# Mutating a minibinder against RNA pyrophosphohydrolase

Target, RNA pyrophosphohydrolase: MEKKRYRPNVAAIVLSSNYPKKVEFFIAARSDVPDSWQFPQGGIDKGESPKEALLRELKEEIGTDKIEIIAEFPEWVSYDFPKKIAKKMYPYDGQTQKYFLVKLKPEAKIDLDTKEPEFNDYKFVPYKDLFHYVTFFKRPVYKKVLEYFKKEGYF

Starting binder: RSKDEVLMDAAEALDLMEKFVLNKEDLSLEEAMQYISEFATMFRIIKDEPDKETMNELAEEILEALEKLVKKANDPKVKEAYENFKKEMEELQ

Co-folded model of the target and the binder:
């Protein structure tokens, strides 16, 4: 039996700068997949901490790293690659994600026109509307993470 | 390349469907149809990937997972959608 190796990744649940007065979540539309909305996410580079990767990925994907970290999901959320596909993903057998709850600072400016744009649109939506937009297969994990933060009283 | 990201999405979708959907007591018609639709969309985006071996292996994994979904949904509309997707995949090879 072989030990599984997971590719490390960060994901950011971004609240607007009006938090906690307003509770609105950033979601962005993928440029490559029609009608596919998600939270920003990206790989953690060798030698990077999760917090360093978070700031870098937000700058690269949404044009700003001016955020305040509010909380972290206490577990890493993992998925395994299908066995036949894992051979092509060597050395990784899956991916593992660290989720951060953050808010934008008032001076933050979202700019999707980055060097290699990943998103072509964005919006801030209240919690009740998230699951009208978010890509369907991602909803179980997003719900698990968001329900934790809600239970803890962050919104 | 964005196709690598969609390949990763497909792998994620397969694992999450197994963990959170195929083990549920209830699977609605709408949920089943959404999964088939999302896999079809991802496949159309990556179908021209030069690595045909990887594409054939992914197609196999998707069809196997969707067979389980079709059995669980136990609905003629879901089975028809699956058969249409399967035919589309075969015609694009």
């Amino acid at each position: 039996m072989e030990k599984k190796r997971y590719r490390p990744n960060v994901a950011a649940i971004v609240l607007s700068s009006n938090y906690p007065k307003k509770v609105e979540f950033f979601i962005a539309a993928r440029s490559d997949v029609p009608d596919s909305w998600q939270f920003p996410q990206g790989g953690i580079d060798k030698g990077e901490s999760p917090k360093e990767a978070l700031l870098r990925e937000l700058k690269e994907e949404i044009g700003t790293d001016k955020i305040e970290i509010i909380a972290e999901f206490p577990e890493w959320v993992s998925y395994d690659f299908p066995k036949k596909i894992a051979k092509k993903m060597y050395p990784y057998d899956g991916q593992t994600q660290k989720y951060f709850l953050v808010k934008l600072k008032p001076e933050a400016k979202i700019d999707l026109d980055t060097k290699e744009p990943e998103f072509n649109d964005y919006k801030f939506v209240p919690y009740k509307d998230l699951f009208h937009y978010v890509t369907f297969f991602k909803r179980p994990v997003y719900k698990k993470v968001l329900e934790y933060f809600k239970k803890e009283g962050y919104f | 390349r964005s196709k690598d990201e969609v390949l990763m999405d497909a792998a994620e979708a397969l694992d999450l469907m197994e963990k959170f959907v195929l083990n549920k007591e209830d699977l609605s018609l709408e949920e089943a149809m959404q999964y088939i639709s999302e896999f079809a969309t991802m496949f159309r985006i990556i179908k021209d990937e030069p690595d045909k071996e990887t594409m054939n292996e992914l197609a196999e994994e998707i069809l196997e997972a969707l067979e389980k979904l079709v059995k669980k949904a136990n609905d003629p509309k879901v089975k028809e959608a699956y058969e249409n997707f399967k035919k589309e995949m075969e015609e694009l090879q």

Every structure and outcome here is a computed prediction, not a laboratory measurement.

## D to E at position 9

The binder's D9, in helix 1, forms a salt bridge with target R30 and touches F137. Does this mutation increase, decrease or preserve predicted binding?

It decreases it sharply. E9 keeps both contacts, but binder E38 loses its hydrogen bonds to the target backbone at F136 and F137. The longer side chain may shift the binder.

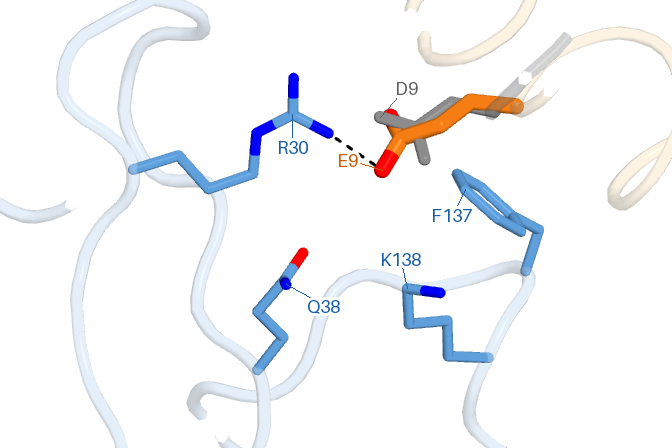
D to E at position 9 near R30 and F137, with the old side chain gray, the new one orange and target residues blue. Only one of the repeated predictions is pictured each time, with dashes for its possible hydrogen bonds; some don't hold up in repeat predictions, and the text doesn't count them.

## E to Y at position 12

E12, in helix 1, lies against target Y79 and F137 and pairs with K138. Does tyrosine undermine what the starting design does well?

Yes, severely, in the prediction. Y12 adds contact with target V141 but cannot form the salt bridge. Although binder D9 picks up K138, the site probably prefers an acid at 12.

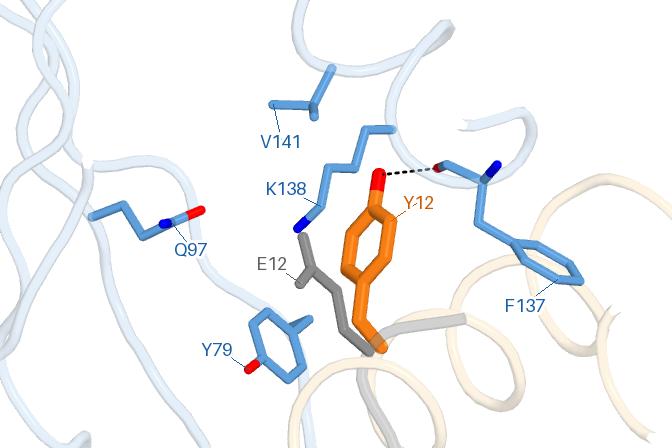
E to Y at position 12, beside Y79, F137, K138 and V141.

## E to K at position 61

E61, in helix 3, rests on target P82. How does reversing its charge affect recognition?

Predicted recognition improves, and this mutant becomes the incumbent, the best design so far. K61 still touches P82, while binder D4 gains a salt bridge with target K88 and A11 meets F81. The benefit may come from indirect reseating.

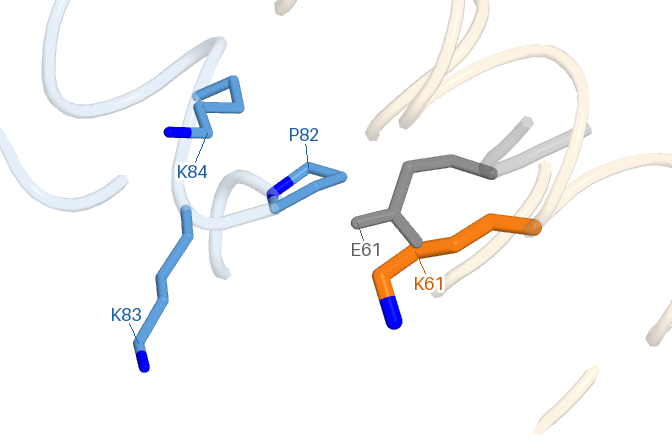
E to K at position 61, beside P82, K83 and K84.

## F to L at position 20, E to K at 53 and 57, L to Q at 58

F20 touches target P140. In helix 3, E53 pairs with target K84, E57 hydrogen-bonds to the K83 and K84 backbone, and L58 grazes I85. Does predicted binding rise, fall or hold?

It falls steeply, and no reliable bound arrangement emerges. Lysines facing target lysines could repel, though no mutation is tested alone.

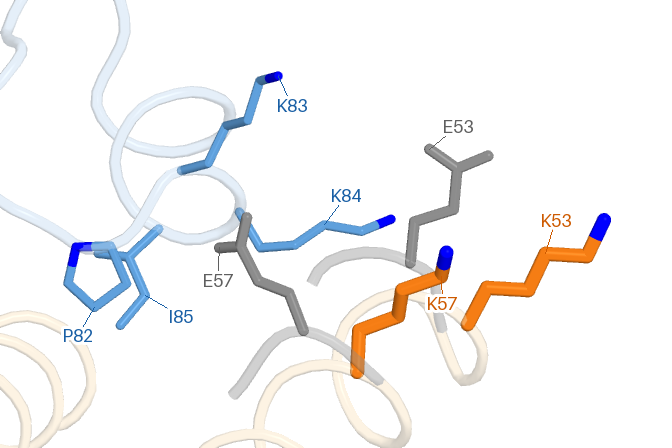
E to K at positions 53 and 57, near P82 through I85.

## E to R at position 5

E5, in helix 1, has no persistent target contact. Does arginine weaken the incumbent?

No, the mutant is predicted to keep pace, and the incumbent stays. R5 forms salt bridges with target D32 and E118 but approaches positive R30, so attraction and repulsion may cancel.

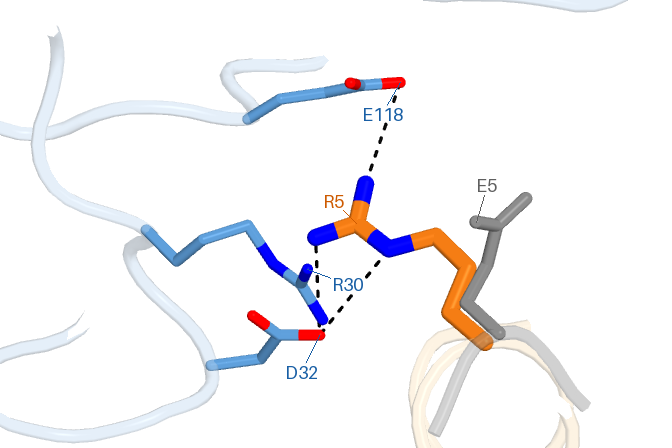
E to R at position 5, near R30, D32 and E118.

## A to M at position 13

A13, in helix 1, sits against target F137. What does methionine do to recognition?

Predicted recognition suffers. M13 touches the same ring and reaches nothing new, suggesting little room for extra bulk.

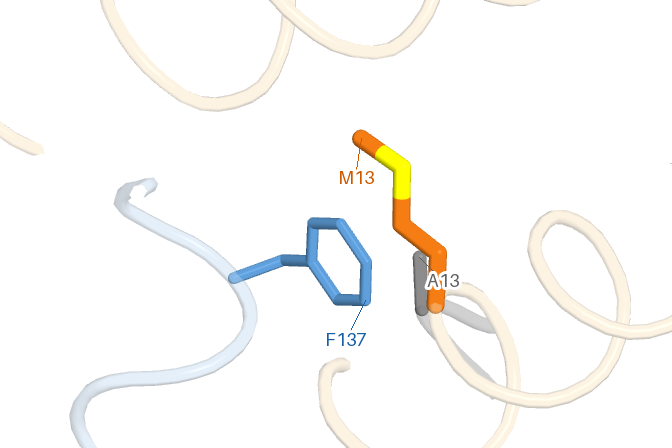
A to M at position 13, beside F137.

## D to I at position 4, V to F at 6, M to L at 8, E to D at 57

D4 pairs with target K88, V6 brushes the R30–V33 region, M8 contacts Y79, F81 and M89, and E57 grips the K83–K84 backbone. Is predicted binding increased, decreased or unchanged?

It is greatly decreased. L8 retains its partners and F6 meets target D32, but I4 gives up the salt bridge and the shorter D57 loses the backbone hydrogen bonds. Those polar losses plausibly contribute.

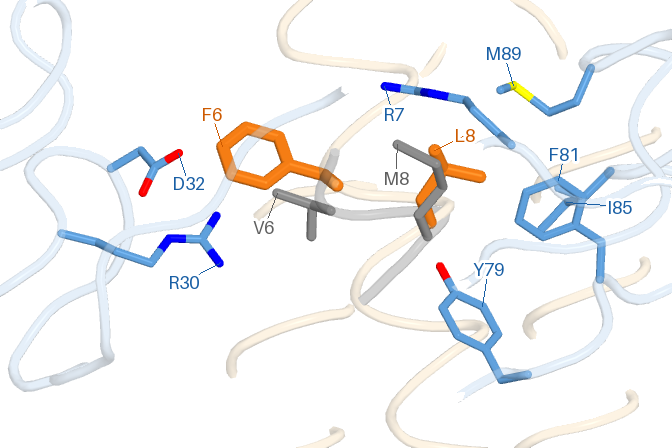
M to L at position 8 and V to F at 6, near D32, Y79, F81 and M89.

## D to H at position 15, I to S at 45, E to D at 53, L to F at 58

D15 touches target Y79 near negative D80, I45 contacts V33, E53 pairs with K84, and L58 skims I85. Do these mutations undercut the incumbent?

Yes, the modelled loss is large. H15 removes the like-charge pairing and F58 settles against I85, but S45 scarcely reaches V33 and D53 loses its salt bridge. The shortened side chains may cost more than the others gain.

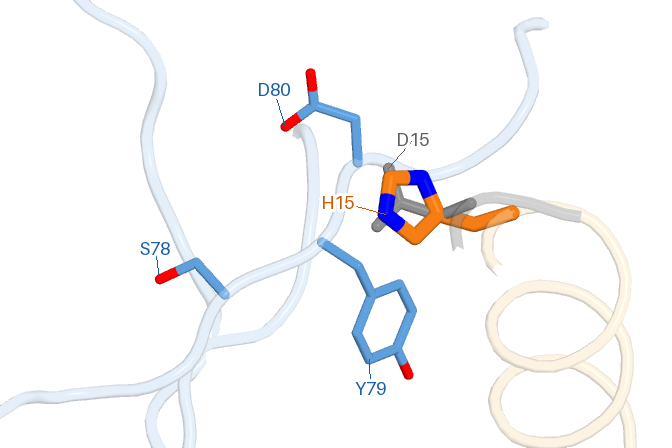
D to H at position 15, beside S78, Y79 and D80.

## M to A at position 8, D to E at 9, E to K at 12, K to R at 61

M8 lies against target F81 and M89, D9 and E12 pair with R30 and K138, and K61 touches P82. How does recognition respond?

Predicted recognition deteriorates badly, with no dependable placement of the binder. E9 is already costly alone, K12 probably repels target K138, and A8 offers less hydrophobic surface.

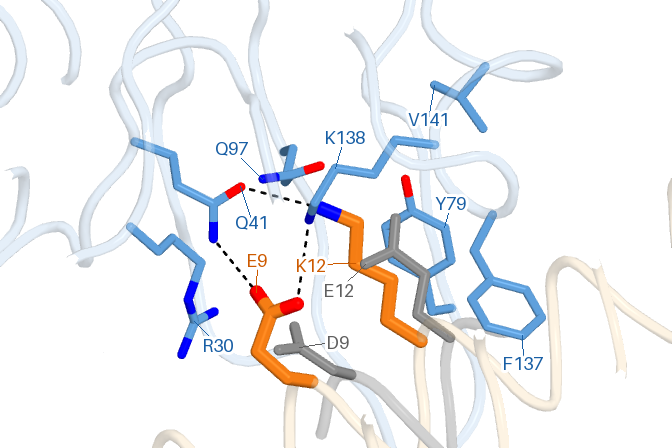
E to K at position 12 and D to E at 9, near R30, Y79, F137 and K138.

## D to A at position 9, E to F at 31, Y to M at 35, K to Y at 61

D9 pairs with target R30 and K61 touches P82. In helix 2, E31 contacts F136, and Y35 both F136 and F137. Is predicted binding stronger, weaker or similar?

It is much weaker. F31 stays on F136 and Y61 adds K84, but A9 disengages and M35 loses F137. Losing the R30 bridge and aromatic packing could both matter.

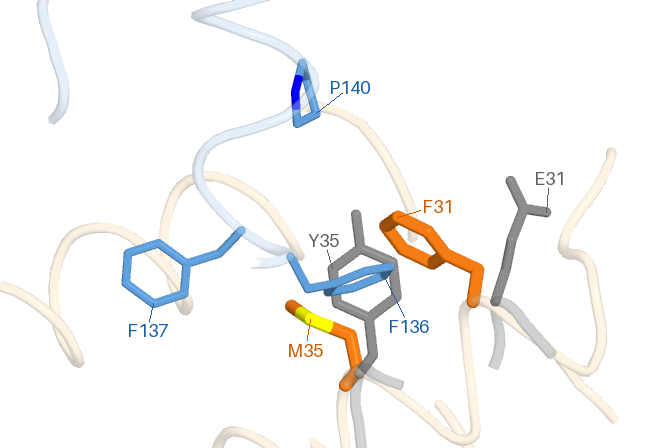
Y to M at position 35 and E to F at 31, near F136, F137 and P140.

## R to Q at position 1

R1, at the binder's N-terminus, makes no lasting target contact. Does glutamine compromise the incumbent?

No, the prediction is about level, and the incumbent remains. Q1 is equally unengaged, which likely explains the indifference.

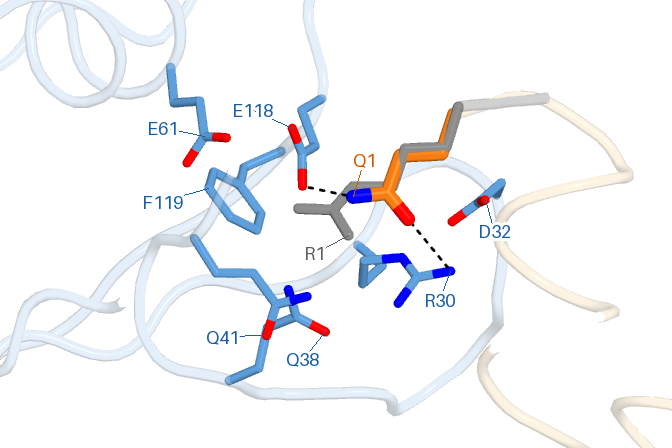
R to Q at position 1, with target R30, D32 and E118.

## A to Y at position 13

A13 rests on target F137. How would an aromatic ring here affect recognition?

Predicted recognition suffers greatly. Y13 still touches F137, while binder E38 loses contact with T135. As with methionine, crowding is the likely cause.

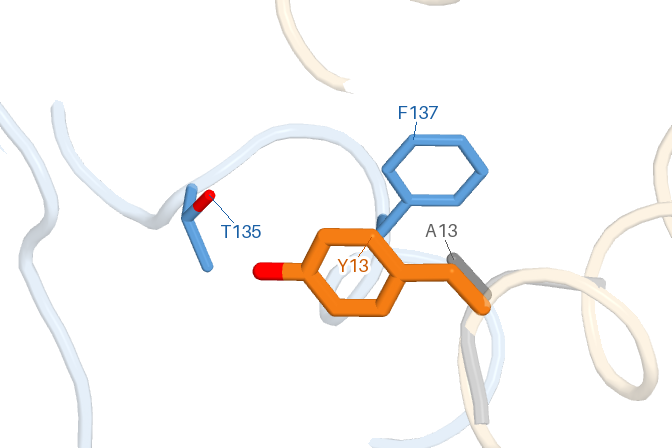
A to Y at position 13, near T135 and F137.

## L to N at position 16, F to Y at 20, T to V at 54, A to S at 59

In helix 1, L16 touches target F137 and V141, and F20 touches P140. In helix 3, T54 meets I85 and A59 has no steady partner. Does predicted binding go up, go down or stay level?

It goes up, and the new incumbent carries all four mutations. N16 hydrogen-bonds to the F137 backbone, Y20 spans P140 and V141, V54 lies against K84 and K88, and S59 stays unengaged. Adding a hydrogen bond while still covering V141 may help, but the credit cannot be divided.

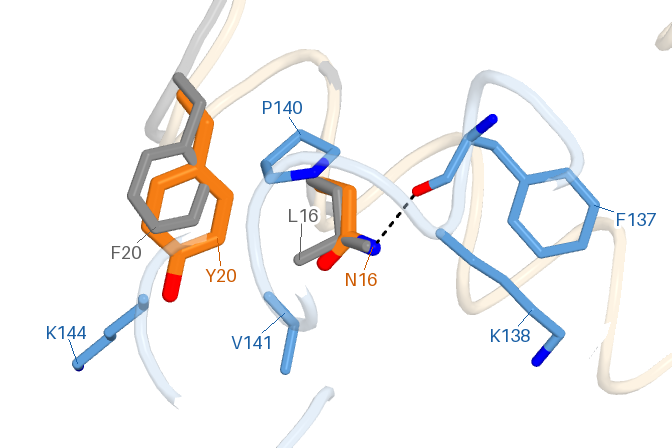
L to N at position 16 and F to Y at 20, beside F137, P140 and V141.

## A to V at position 13, L to I at 14, D to Y at 15, E to K at 57

A13 touches target F137, L14 grazes P82, D15 meets Y79, and E57 hydrogen-bonds to the K83–I85 backbone. Do these mutations erode the incumbent's strengths?

Yes, heavily, according to the prediction. V13 stays on F137, I14 disengages, and Y15 contacts Y79 and D80. K57 loses the backbone bonds, as does the unchanged N16 at F137. Charge reversal at 57 and bulk at 13 are plausible causes.

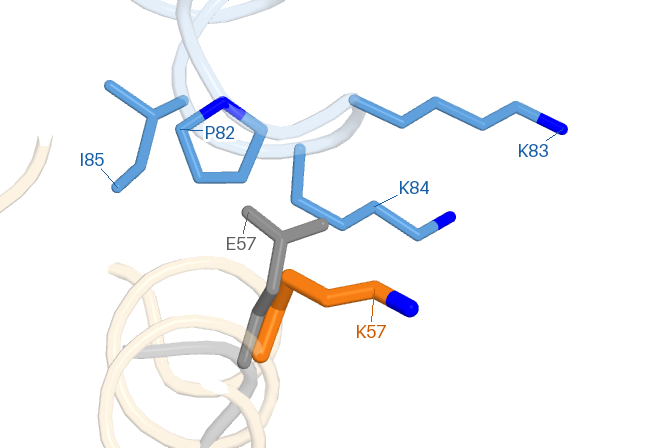
E to K at position 57, beside P82 through I85.

## N to L at position 16, Y to F at 20, M to F at 42, S to A at 59

N16 bonds to the target's F137 backbone, Y20 covers P140 and V141, M42 in helix 2 touches F137, and S59 has no stable contact. What happens to recognition?

Predicted recognition declines. L16 trades the hydrogen bond for packing, F20 loses V141, and F42 stays on F137. This fits a benefit from N16 and Y20, though the other mutations cloud the comparison.

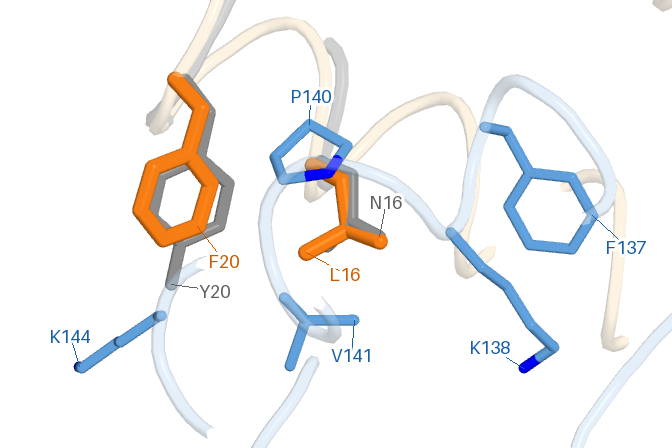
N to L at position 16 and Y to F at 20, near F137, P140 and V141.

## What this target wants

The best design carries E to K at position 61, L to N at 16, F to Y at 20, T to V at 54 and A to S at 59. It is predicted to bind far better than the start, with a confidently modelled interface.

Final binder: RSKDEVLMDAAEALDNMEKYVLNKEDLSLEEAMQYISEFATMFRIIKDEPDKEVMNELSEKILEALEKLVKKANDPKVKEAYENFKKEMEELQ

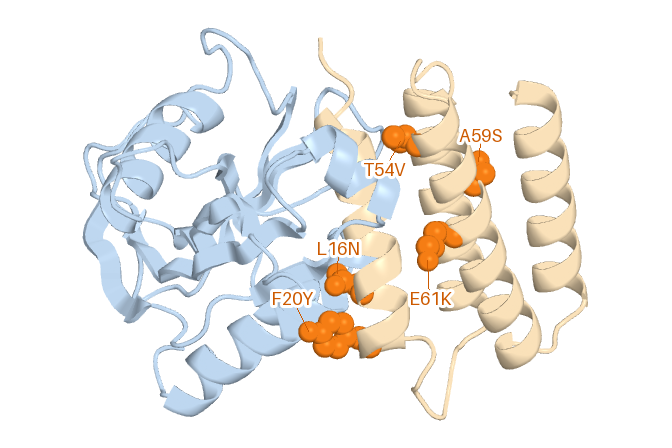
The final complex, with the target pale blue, the binder pale orange and mutated side chains as orange spheres.

Single mutants give the clearest guidance. The predictions favor aspartate at binder position 9 facing target R30, glutamate at 12 facing K138, a small alanine at 13 against F137, and lysine over glutamate at 61. Positions 1 and 5 tolerate the changes tried.

Combined mutants suggest keeping D4 and E53 opposite the target's lysines, E57 on the K83–I85 backbone, N16 on the F137 backbone and Y20 over P140 and V141. Binder M8, Y35, M42 and I45 supply hydrophobic packing, while E38, never mutated, bonds to the target backbone at F136 and F137.

The predictions argue against enlarging position 13, lengthening the acid at 9 or replacing the one at 12 and, less certainly, against shortening or reversing the glutamates at 53 and 57.